Side-chain choices for a helical minibinder against ribonuclease DdI

The site on ribonuclease DdI from Dictyostelium discoideum mixes aromatic rings with charged and hydroxyl-bearing side chains. A binder must cover the nonpolar patches while compensating polar groups for the water it displaces. All structures and outcomes here are computed, so any gain or loss in binding is a prediction and not a measurement.

The target sequence: SSKPGDFDFYLFVQQWIYSYCDSQTCIQNKEREAFTIHGLWPENSDGSYPSFCSGPSFNVNAIQDLEDQLNFDWPSLTGPNTDFWTHEFSKHGTCSITGPITDIHDYFATGIKLYTEFNITAALESENIYPSDSNTYKPVDITNAITTHFGGKPGIQCSSGQLSTVAVCIDKNSLSIMDCPDLQGWSCSGSVKFPSTA

The 75-residue starting binder: MSEKELKEKIRKEIEKLKKIAEFFMDAYFDLGSTSGYHELLKKIFGPENAPDPRKFFRAMHSLHQTLNKIEDALE

Folding the sequences together gives this model.
Amino acid sequence: SSKPGDFDFYLFVQQWIYSYCDSQTCIQNKEREAFTIHGLWPENSDGSYPSFCSGPSFNVNAIQDLEDQLNFDWPSLTGPNTDFWTHEFSKHGTCSITGPITDIHDYFATGIKLYTEFNITAALESENIYPSDSNTYKPVDITNAITTHFGGKPGIQCSSGQLSTVAVCIDKNSLSIMDCPDLQGWSCSGSVKFPSTA
Amino acid sequence: MSEKELKEKIRKEIEKLKKIAEFFMDAYFDLGSTSGYHELLKKIFGPENAPDPRKFFRAMHSLHQTLNKIEDALE
Repeated sequence: SSKPGDFDFYLFVQQWIYSYCDSQTCIQNKEREAFTIHGLWPENSDGSYPSFCSGPSFNVNAIQDLEDQLNFDWPSLTGPNTDFWTHEFSKHGTCSITGPITDIHDYFATGIKLYTEFNITAALESENIYPSDSNTYKPVDITNAITTHFGGKPGIQCSSGQLSTVAVCIDKNSLSIMDCPDLQGWSCSGSVKFPSTA
Repeated sequence: MSEKELKEKIRKEIEKLKKIAEFFMDAYFDLGSTSGYHELLKKIFGPENAPDPRKFFRAMHSLHQTLNKIEDALE
């Protein structure tokens, strides 16, 4: 397995529920007009990443005090939240035990803190980019709004012509925003929708 | 076979098993837990023998944890 801490930065990844549920079968949360957390992912500038590192086994009791907030901010859209958190910690969290993040609780608490700090909806609204079933937006206008509002260049992903995923890049030591390097698969082409319905 | 050679052989088999467990854990979320993943399990194990998707995901996680412990003990 990979050793924890052997990576360059984090992708802090949020997904737009309506876009996700248009391409996937969702069983819960599908009528929320919101970005929610997908994960906090160790990454390298060349696009490689560690995964499934040696580390503690996920235990929901370690995050019991955070669970109500995580159910709202970091839900699964397709199954039980605890299975989703188990996978996210097993794959990414184990690789994140580096110093600023010391255990299971720190990992998920950091995610909640970053989610509060990097409100994607507010950043887009600051440049008059709103969810709409009729409007389309240029990807560069989306990334510029986020860059201006947060101070770091993001990555974005689209699915079926819709904005689906936004990542901000986070310095692994300070947990502060940084510019995302140019990563394969983190750009959209052509005008994109930002749907206001599922 | 030397102790070193034996340990290296075991590490290689552990690596293969960990990749299998990781594949199934990733697939659970990539294919959706209700339909895509269940259909994958039916294809692999047959419709009558396919395990419950949730239980299988958790079994793969448990297998992965066990393999990590064995790997750590080998040093």

Initially, binder helix 1 lies against target F52, F84, H87 and K91, while helix 3 runs from target P80 and D83 past T86 to F52 and S57. Each mutant is compared with the parent sequence, the best design so far. Residues belong to the binder unless marked as the target's.

The mutant Y28M with H61P ranks worse. Position 28 in helix 1 loses its faint contact with target P80 and D83. In helix 3, H61 rests on target T86 and hydrogen-bonds to target S90, whereas proline only touches the serine. Proline lacks a backbone NH and may also strain the helix.

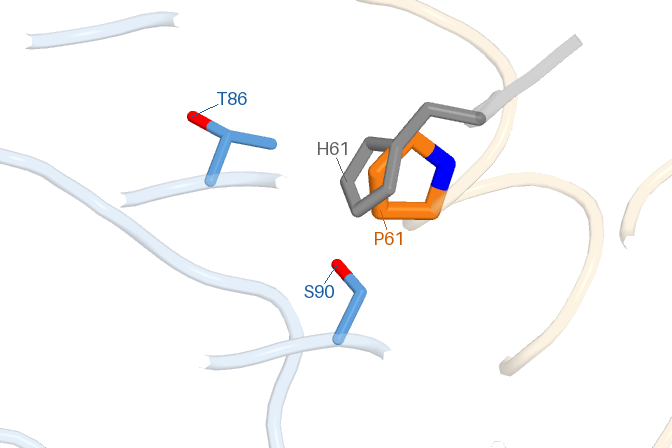
H61P beside target T86 and S90, with the old side chain gray, the new one orange and target residues blue. In every panel, a dashed line is a polar contact in that particular model; the description keeps to bonds found in a majority of the models.

D26Y with F29Y, both in helix 1, ranks far worse. In the parent sequence, D26 forms a salt bridge with target K91 and a hydrogen bond with target H87, while F29 covers target D83, F84 and H87. The mutant cannot be placed reliably, so lost charge pairing and added bulk are only plausible causes.

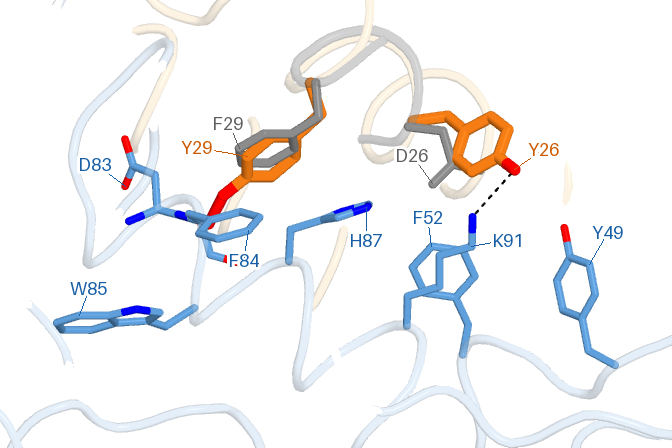
D26Y and F29Y with target residues including F52, F84, H87 and K91.

Combining M25N and F57H is computed to be strongly unfavorable. M25 in helix 1 normally meets target F52, and F57 in helix 3 meets target D83 and H87. Again no dependable bound arrangement emerges, perhaps because these more polar replacements are costlier to bury.

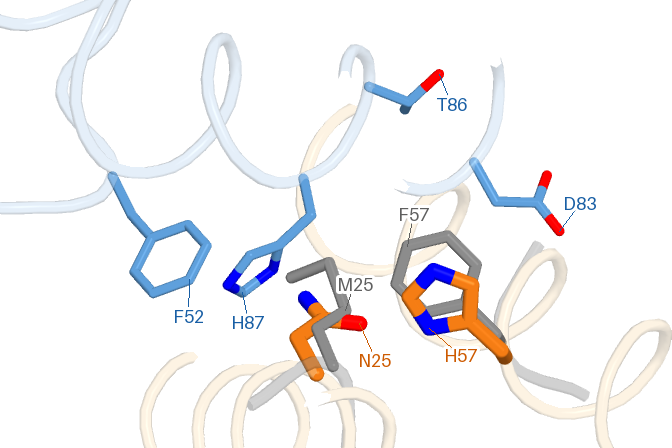
M25N and F57H with target F52, D83, T86 and H87.

D30L with S33N ranks about the same and is not kept. Position 30 makes no lasting target contact either way. In the loop, N33 gains a hydrogen bond to the backbone of target T78, but F57 leaves target H87, so gains and losses may cancel.

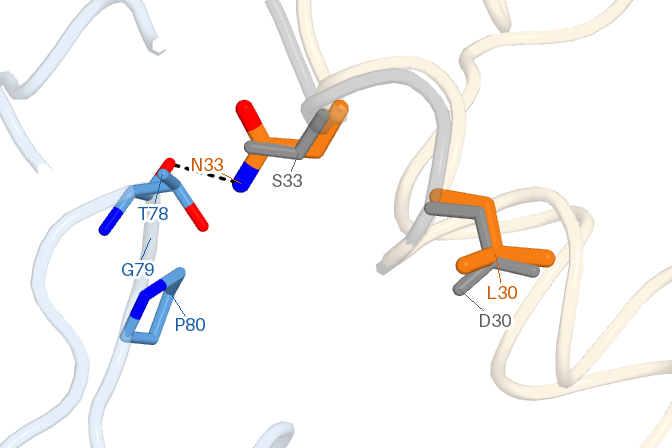
D30L and S33N with target T78, G79 and P80.

In helix 3, R58N with N68Q is expected to hurt. The salt bridge from R58 to target D83 dwindles to a glancing contact, and D26 and F57 lose contact with target F52 and H87, respectively. A new hydrogen bond from Q68 to target S54 apparently does not compensate.

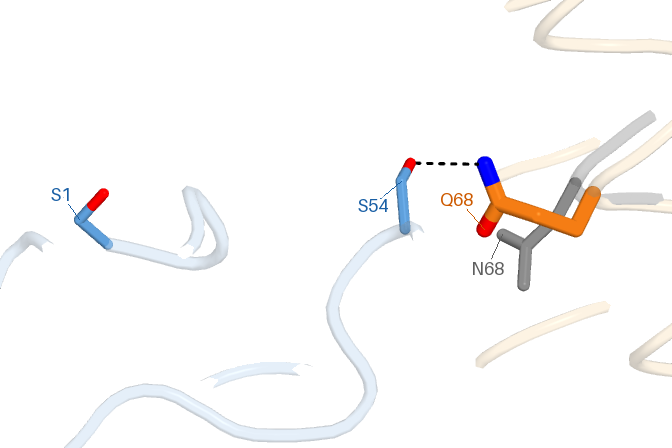
N68Q with target S1 and S54.

The pair K12E and N68K ranks worse. Position 12 in helix 1 stays out of the interface. K68 hydrogen-bonds to the backbone of target G55, but H64 comes off target F52, which may cost more than the new bond provides.

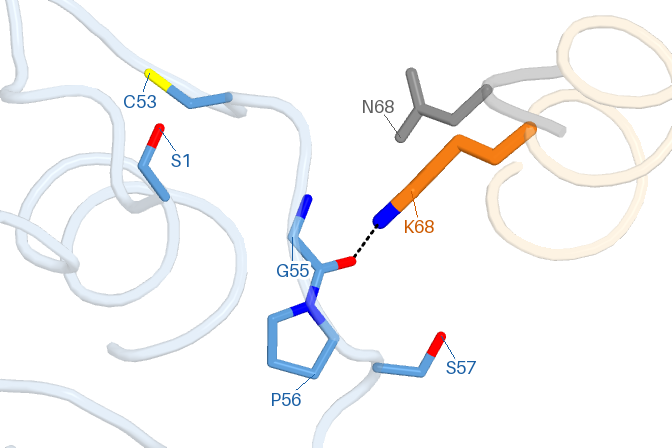
N68K with target residues including C53, G55 and S57.

R58H with H61V ranks far better, and both changes enter the parent sequence. H58 replaces the salt bridge to target D83 with a hydrogen bond and close packing, and R54 also settles against that aspartate. V61 gives up the bond to target S90 but stays on target T86, whose methyl group plausibly suits a small nonpolar neighbor. Neither change can be credited alone.

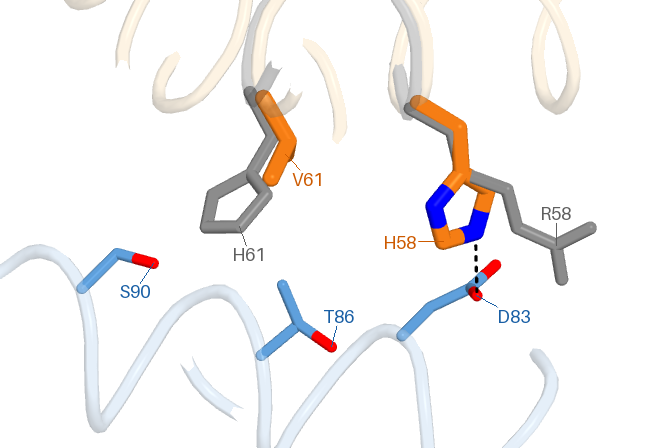
R58H and H61V with target D83, T86 and S90.

G32H with H64V is computed to be unfavorable. The loop glycine only grazes target Q24, whereas H32 hydrogen-bonds to target Y20 and Q24. However, V64 scarcely reaches target F52, which H64 covers, and D26 also slips off that ring. Uncovering it may outweigh the new bonds.

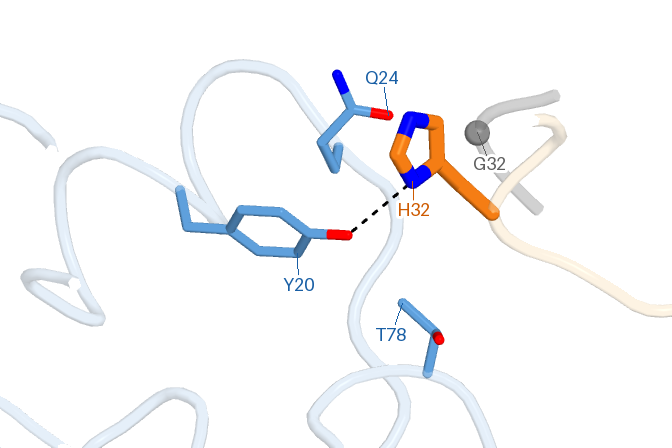
G32H with target Y20, Q24 and T78.

F29V with S33G is expected to help, and both are carried forward. Valine keeps the contacts with target F84 and H87 while releasing target D83. G33 now brushes target T78, and T34 gains a backbone-to-backbone hydrogen bond with it. A smaller side chain and a more flexible loop may together allow this approach.

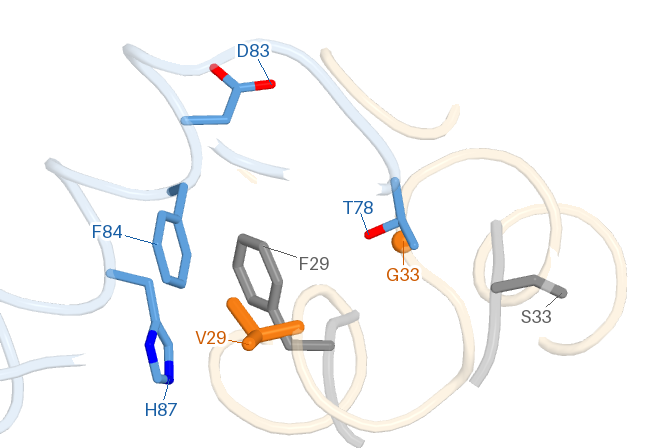
F29V and S33G with target T78, D83, F84 and H87.

The mutant carrying Y28K and R54E ranks worse. In the current parent sequence, Y28 lies against target D83 and hydrogen-bonds to it, while R54 forms a salt bridge with it. K28 supplies its own salt bridge, but E54, though still touching target P80, brings a negative charge near the aspartate. Repulsion is a likely cost, and F57 also loses target T86 and H87.

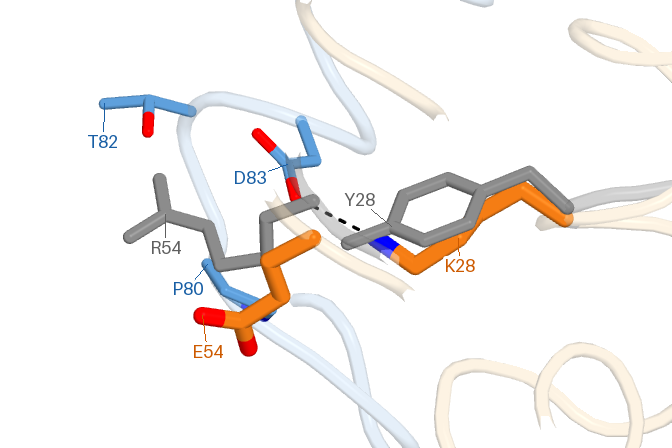
Y28K and R54E with target P80, T82 and D83.

V29I with Q65E is computed to be neutral, leaving the parent sequence unchanged. Isoleucine touches target F84 and H87 as valine does. In helix 3, glutamate preserves glutamine's hydrogen bond to target S57, whose hydroxyl can donate to either.

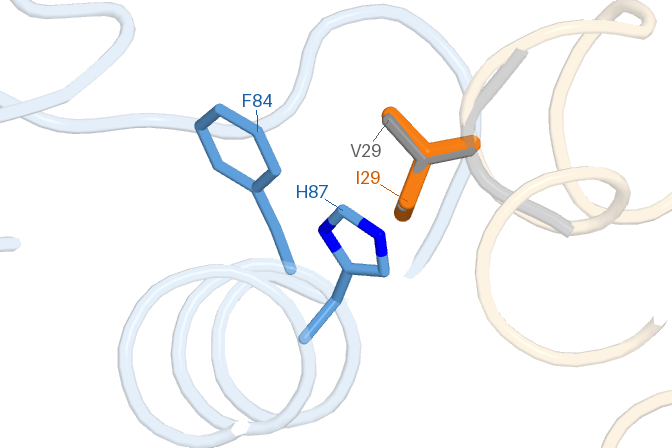
V29I with target F84 and H87.

M25I with Q65E ranks better and becomes the parent sequence. Position 25 still meets target F52, and position 65 still bonds to target S57. Elsewhere, N68 gains a hydrogen bond to the backbone of target F52, and D72 gains one to target S54. Since Q65E also appears in the neutral mutant, a better fit of I25 is a reasonable guess, although it is not tested alone.

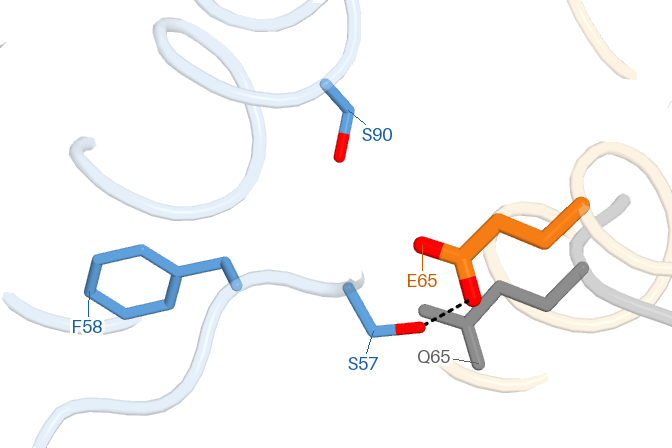
Q65E with target S57, F58 and S90.

Together, N68L and D72L are expected to hurt. Leucine side chains cannot make the hydrogen bonds that tie this end of helix 3 to target F52 and S54. They seem to offer little in return, as L68 only skims target C53 and S54 and L72 finds no stable partner.

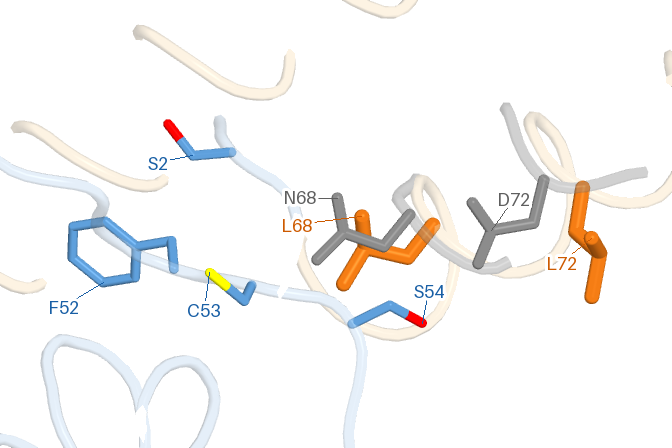
N68L and D72L with target S2, F52, C53 and S54.

V29N with D72H is computed to be unfavorable. N29 touches target H87 as valine does, but may pay to bury its amide. H72 loses the bond to target S54, and N68 loses its bond to the target backbone.

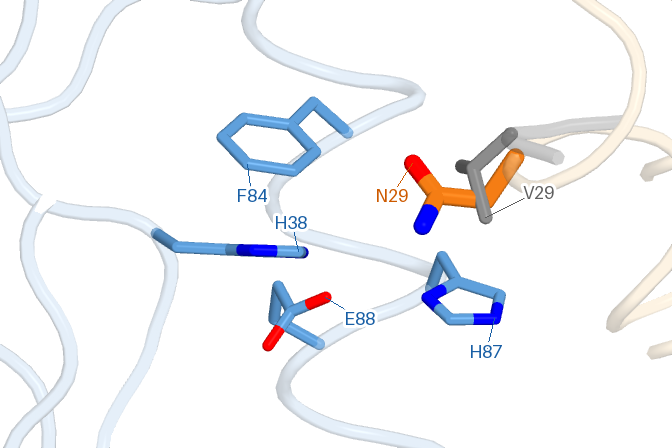
V29N with target H38, F84, H87 and E88.

The best design carries M25I, F29V, S33G, R58H, H61V and Q65E. It ranks far better than the start, and its interface is predicted with confidence.

Its sequence: MSEKELKEKIRKEIEKLKKIAEFFIDAYVDLGGTSGYHELLKKIFGPENAPDPRKFFHAMVSLHETLNKIEDALE

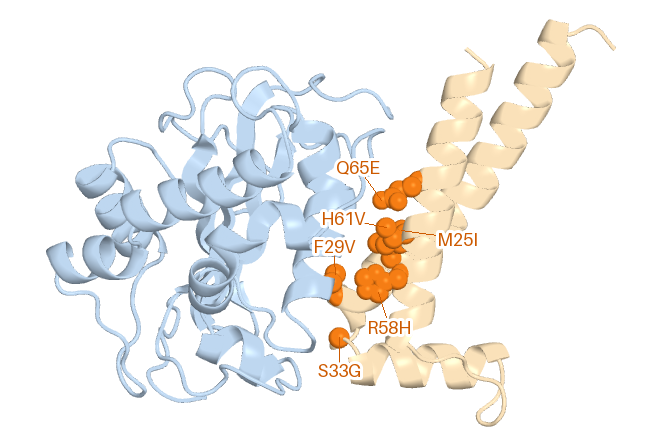
The final complex, with the target pale blue, the binder pale orange and side chains that differ from the start as orange spheres.

The predictions favor covering target F52 with binder E22, I25, D26 and H64, and meeting target T86 and H87 with nonpolar groups: valine or isoleucine at 29, phenylalanine at 57 and valine at 61. They favor an acid at 26 for target K91 and H87, and hydrogen-bond donors around target D83, supplied by binder Y28, H58 and positively charged R54. At the edges, they favor glycine at 33 beside the backbone bond to target T78, glutamate or glutamine at 65, and short polar side chains at 68 and 72.

Because the changes come in pairs, these preferences are inferences. With that caution, the predictions argue against proline within helix 3, an acid near target D83, tyrosines at 26 and 29 together, polar replacements at 25, 29 or 57, and new peripheral hydrogen bonds that come at the expense of covering target F52.